# Side-chain replacements in a minibinder against arsenate reductase

Target, arsenate reductase from Pseudomonadota: MSDITIYHNPRCGSSRTALGLIRNSGAEPRIVDYLKTPPDRATLAALAQETGGARPLLRSKEALYTELGLDNPALGDDALLDALAAHPALLNRPVVSTPLGIRVCRPAETVLEILPSPQQGEYRKENGELLVDASGRRVA

Starting minibinder, 74 residues: SLSPEERLARAVRFLLSLAEKGGASLPALEELLAKNQNRYEKLKKEGYEIPESFKESLEEIEKMAKEKKRREAQ

The two are predicted to dock like this:
């Protein structure tokens, strides 16, 4: 059992790639489909403490982000966490938590910075782009 | 898909909650209030039927903003 959690959207390419890189390290993470099983406010607050605040957790491309005025820099983490708790679609993804840290993994290969075990072989994105070479070294 | 009045309703509900909790600075509260008041007036001019409760919520937010402004000026 690994101590790795991924907050996952299966329709997101970065989310799928990050999951694949976790598995290519020999780990099976706990997968949270955050749109179906939204993290509660306490969980979101804990994530924000490790990602440099609530702003990295927000998906600024969501229409609701603009509609609620979340781009206003004077809004503090409490307001942003309230919005995230009320509207799971606002969560940026994938968010990956390991014993080494928590990251919003965009681009997906940044997950390699917090995986506790090395890559077990070559890994490519779905478009064929090489991310990890045959010796397990990050190339992107 | 969401109608323009439902999008406004989400924004007004969020802003009211923010004002009640004291989670925004006065400049942020005033800016967001003005944005939503403008959206309300635009939709009315375009002929949308907007529930009276939306106007009442905007008025309550405005009252809270004015009270906050008076306290900060003391």
């Amino acid at each position: 059992m690994s101590d790795i959690t991924i907050y996952h959207n299966p329709r997101c390419g970065s989310s799928r790639t990050a999951l694949g890189l976790i598995r290519n390290s020999g780990a099976e993470p706990r997968i949270v489909d955050y749109l179906k099983t939204p993290p509660d406010r306490a969980t979101l607050a804990a994530l924000a403490q490790e990602t440099g605040g609530a702003r990295p957790l927000l998906r600024s491309k969501e229409a609701l982000y603009t509609e609620l005025g979340l781009d206003n820099p004077a809004l503090g983490d409490d307001a942003l966490l309230d919005a995230l708790a009320a509207h799971p679609a606002l969560l940026n993804r994938p968010v990956v938590s390991t014993p080494l840290g928590i990251r919003v993994c965009r681009p997906a290969e940044t997950v390699l910075e917090i995986l506790p075990s090395p890559q077990q072989g070559e890994y490519r994105k779905e478009n064929g782009e090489l991310l990890v070479d045959a010796s397990g070294r990050r190339v992107a | 898909s969401l109608s323009p009045e439902e999008r406004l309703a989400r924004a007004v509900r969020f802003l009211l909650s923010l004002a009640e909790k004291g989670g925004a600075s006065l400049p942020a509260l005033e800016e967001l209030l003005a944005k939503n008041q403008n959206r309300y007036e635009k939709l009315k001019k375009e002929g949308y039927e907007i529930p009276e409760s939306f106007k009442e919520s905007l008025e309550e937010i405005e009252k809270m903003a004015k009270e906050k402004k008076r306290r900060e000026a003391q």

The site centred on a target loop, G69 to L75, and its flanking helices, where nonpolar residues such as L68, L70, A79 and A83 lay alongside acidic E67 and D82. Binder helix 1 mainly faced the helices, with F14 against target L68, L70 and A83, while helix 2 followed the loop.

All structures and binding outcomes were computed, and none was tested experimentally. Each step made one replacement in the template, the best design up to that point.

## Helices 1 and 2

The first step was A11R in helix 1, where alanine had grazed target E67 and L68. Introduced into the template, it produced a large loss in predicted binding and was dropped. The variant could not be placed reliably, suggesting that arginine lacked room despite the nearby acid.

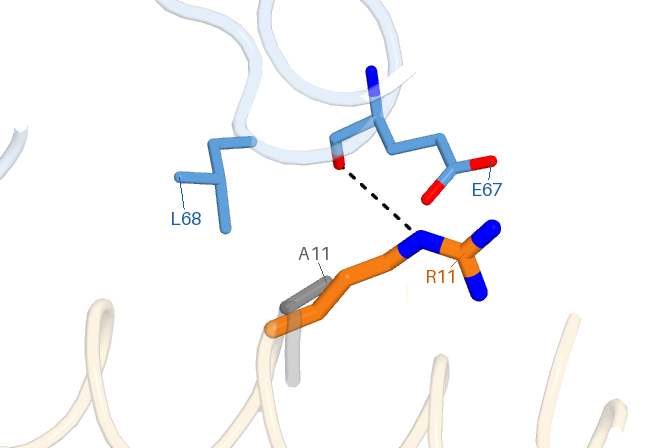
A11R beside target E67 and L68, with the old side chain gray, the new one orange and target residues blue. These views use one predicted model apiece and draw its polar contacts as dashes; a bond that most other predictions lack is treated as absent in the text.

P27E replaced a helix 2 proline that had no consistent target contact. With it included, the binder was predicted to outbind the template, and it became the new template. E27 rested against target A74. That contact may have helped, as may relief of proline's constraint on the backbone.

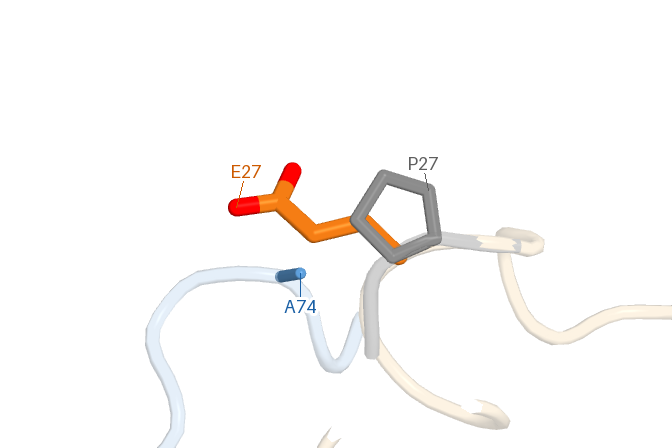
P27E beside target A74.

L32Q changed a helix 2 leucine that lay against target G69 and L75. The variant was a far weaker predicted hit than the template and was set aside. No dependable binding mode emerged, plausibly because a polar amide suited this nonpolar contact poorly.

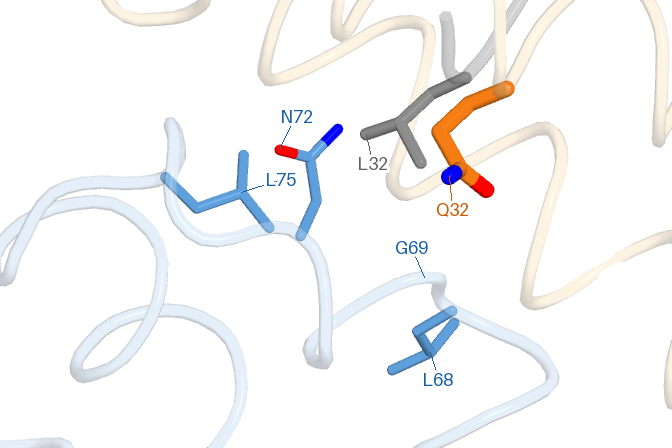
L32Q with target L68, G69, N72 and L75.

L32W exchanged the same leucine, again touching target G69 and L75, for tryptophan. It produced a steep fall in predicted binding, so leucine stayed. The binder's placement was again uncertain. Hydrophobicity alone seemed insufficient, and the position probably also required leucine's size and shape.

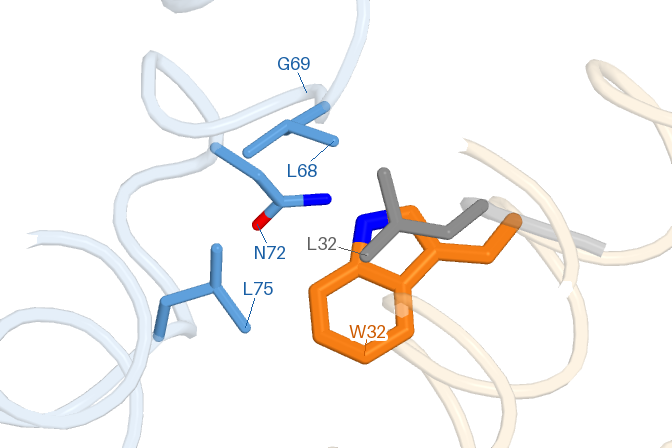
L32W, laid onto the template's pose, with target L68, G69, N72 and L75.

## The binder loop and its flanking helices

G23Y added a side chain at a loop glycine that had made no lasting contact. With tyrosine there, the binder was predicted to outbind the template by a wide margin, and the replacement was carried forward. Y23 lay against target D78 and D82, probably enlarging the interface; losing glycine may also have steadied the loop.

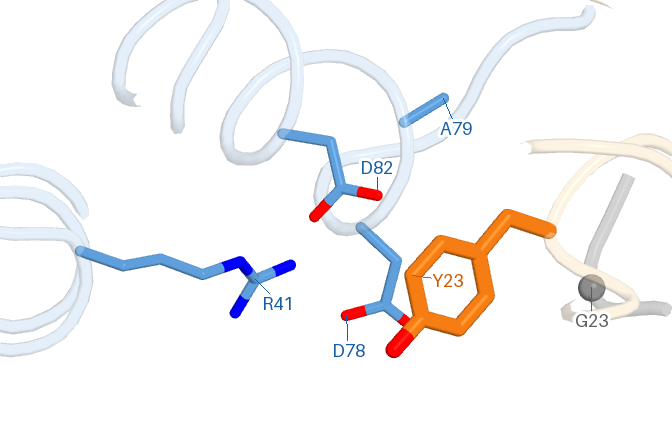
G23Y with target R41, D78, A79 and D82.

E31G removed the helix 2 side chain that hydrogen-bonded to target N72. The variant was a comparable predicted hit, and the template kept E31. Glycine only brushed N72, suggesting that the bond contributed little, as is common for polar contacts competing with water.

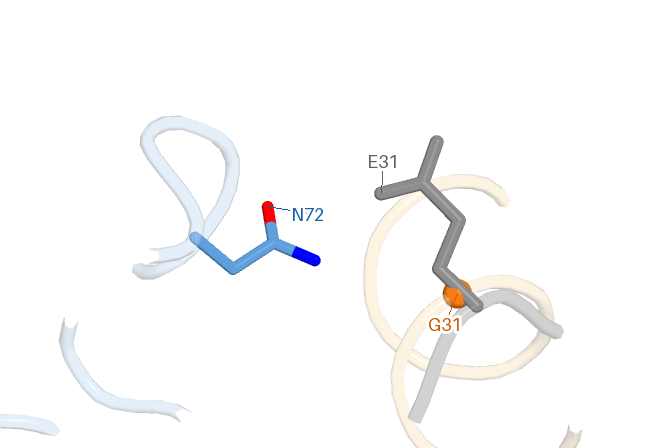
E31G beside target N72.

R10H altered a helix 1 arginine that touched target L64 and formed a salt bridge with target E67. It produced no net change in predicted binding and was not adopted. H10 met target L64 and H87. Elsewhere, binder L2 and A11 gained contacts with target L64 and L68, respectively, and binder R39 formed a salt bridge with E67, perhaps offsetting the lost one.

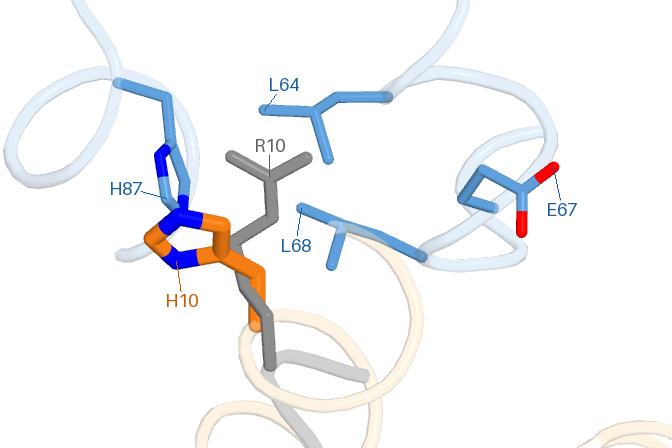
R10H with target L64, E67, L68 and H87.

A24L enlarged a loop alanine that had no regular target contact. With leucine included, the binder was predicted to underperform the template badly, so alanine remained. L24 scarcely reached target L75, while binder E27 lost its contact with target A74 and binder L32 lost its contact with L75. The added bulk probably displaced the start of helix 2.

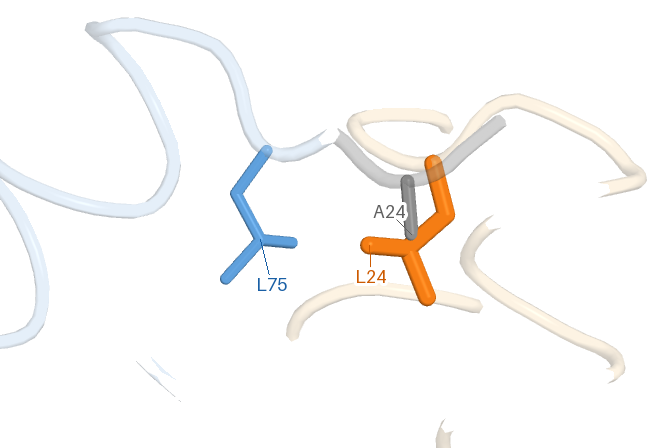
A24L beside target L75.

E27D shortened the helix 2 glutamate that rested on target A74. This binder was a comparable hit in the predictions, and E27 was retained. D27 made no persistent contact, which suggested that the earlier gain here owed more to removing proline than to touching A74.

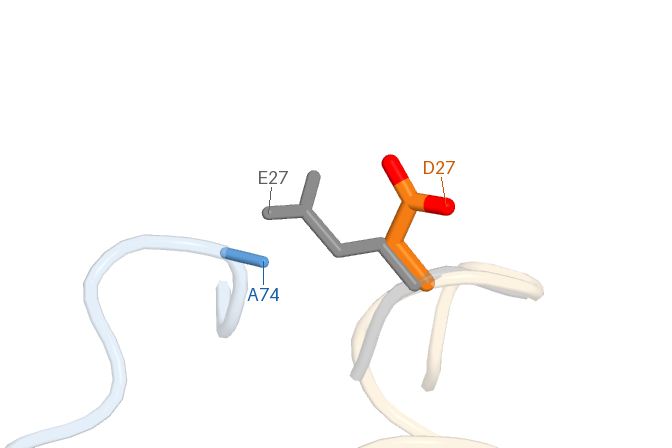
E27D beside target A74.

A28W replaced a helix 2 alanine that also sat against target A74. In the template, it produced a large loss in modelled binding and was discarded. No well-defined complex resulted, most likely because the helix approached the target loop too closely to admit an indole ring.

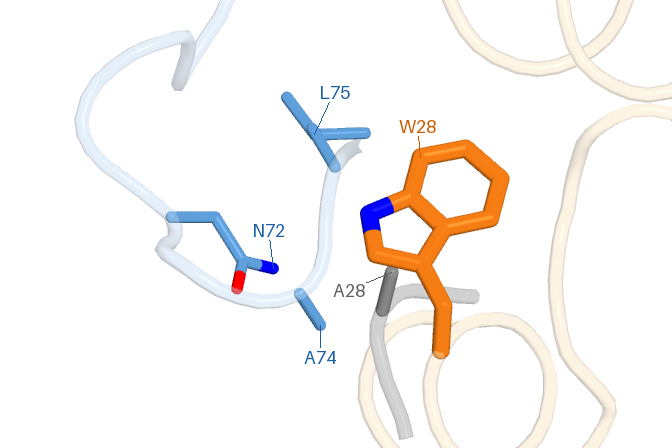
A28W with target N72, A74 and L75.

## Helix 3, behind the interface

F54V reduced a helix 3 phenylalanine that had no sustained target contact. With valine in place, the binder was expected to outbind the template, and it took over that role. V54 made no sustained contact either, so the contacts did not explain the gain. Altered packing within the binder was one possibility.

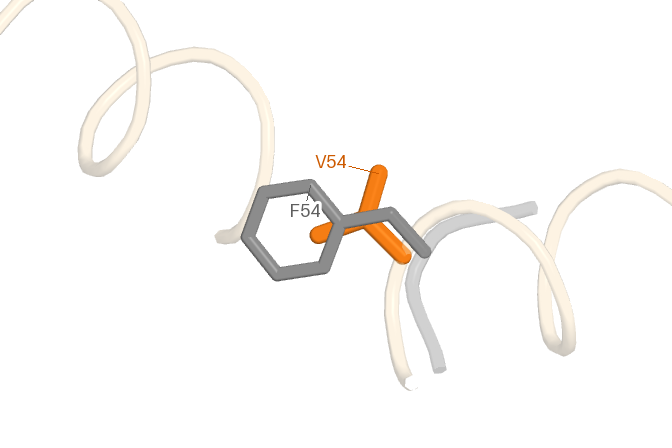
F54V, with no target residue near enough to be drawn.

## Contacts along the target helices

L18D put an acid in place of the helix 1 leucine that covered target A79. The variant was a far weaker predicted hit and was rejected. It had no reliable docked position, consistent with the cost of burying a carboxylate on a nonpolar surface near target D82.

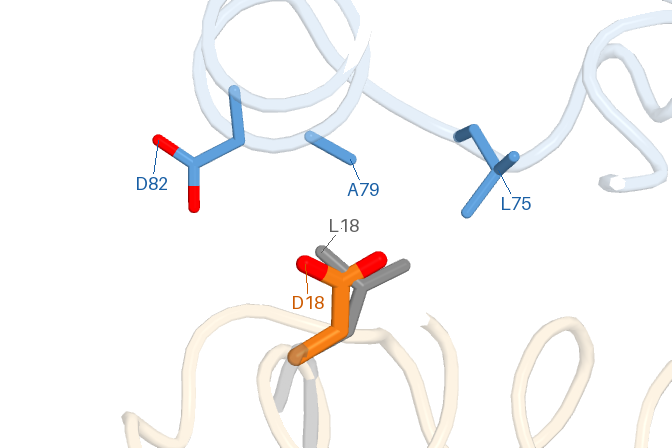
L18D, laid onto the template's pose, with target L75, A79 and D82.

K21Y replaced the helix 1 lysine that formed a salt bridge with target D82. It produced a sharp drop in predicted binding, and lysine was kept. The complex could not be modelled with confidence. Loss of the charge pair, the bulk of the ring, or both may have been responsible.

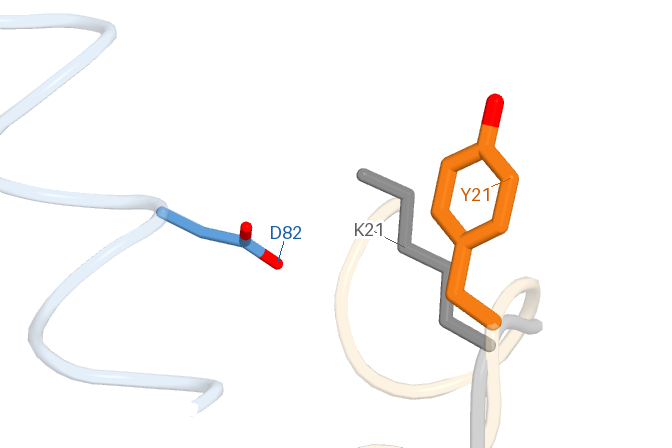
K21Y beside target D82.

K35M changed a helix 2 lysine that hydrogen-bonded to the backbone of target T66. With methionine included, the binder was predicted to track the template closely, and the template stood. M35 lay against target G69, while binder R39 picked up the T66 backbone bond and packed against target E67. These contacts apparently compensated.

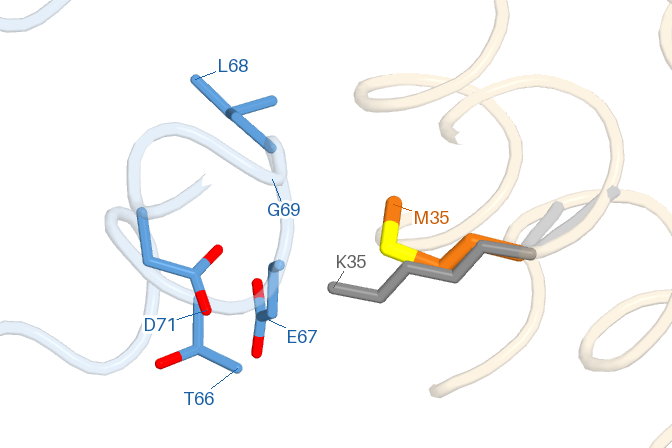
K35M with target T66, E67, L68, G69 and D71.

L18Y placed an aromatic ring at the helix 1 leucine over target A79. This binder was a much weaker predicted hit than the template and was not kept. Its binding mode was unresolved. Together with L18D, the result suggested a snug nonpolar space, unsuited to either a charge or a larger, hydroxyl-bearing ring.

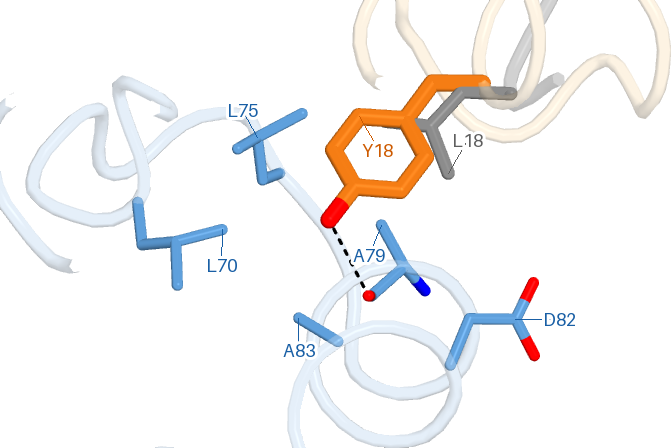
L18Y with target L70, L75, A79, D82 and A83.

Y23R exchanged the loop tyrosine, by then touching target D78, A79 and D82, for arginine. It produced no net change in predicted binding, so tyrosine stayed. R23 lay against D78 and D82 and formed a salt bridge with the latter, but came close to the like charge of target R41. Binder A11 also gained contact with target E67. Attraction and repulsion may have roughly cancelled, leaving the packing that both large side chains supplied.

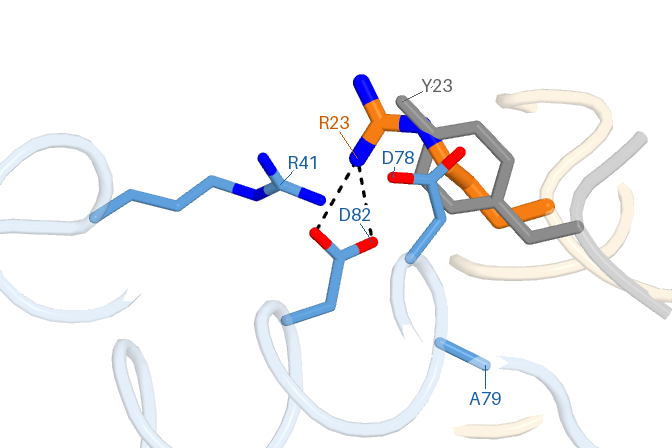
Y23R with target R41, D78, A79 and D82.

## The whole interface

The best design combined G23Y, P27E and F54V. Its interface was modelled with confidence, and its predicted binding was far better than that of the starting design.

Final sequence: SLSPEERLARAVRFLLSLAEKGYASLEALEELLAKNQNRYEKLKKEGYEIPESVKESLEEIEKMAKEKKRREAQ

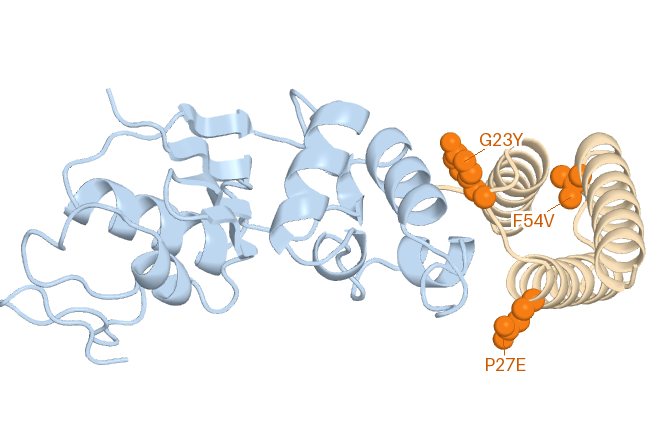
The final complex, with the target pale blue, the binder pale orange and the side chains changed by G23Y, P27E and F54V as orange spheres.

The predictions favored a closely fitted nonpolar centre, with binder L18 on target A79 and binder L32 on target G69 and L75. Binder F14 belonged to this centre but was never varied, nor were R7 and R39, which engaged target E67. Near target D78 and D82, the preferred binder residues were lysine at 21 and a large side chain, tyrosine or arginine, at 23. Either acid was preferable to proline at 27, and valine to phenylalanine at 54. Positions 10, 31 and 35 each tolerated the one alternative tried.

The changes to avoid in the binder, by these predictions, were bulky side chains in place of the alanines at 11, 24 and 28, polar or large aromatic residues at 18 and 32, and tyrosine in place of the salt-bridging lysine at 21.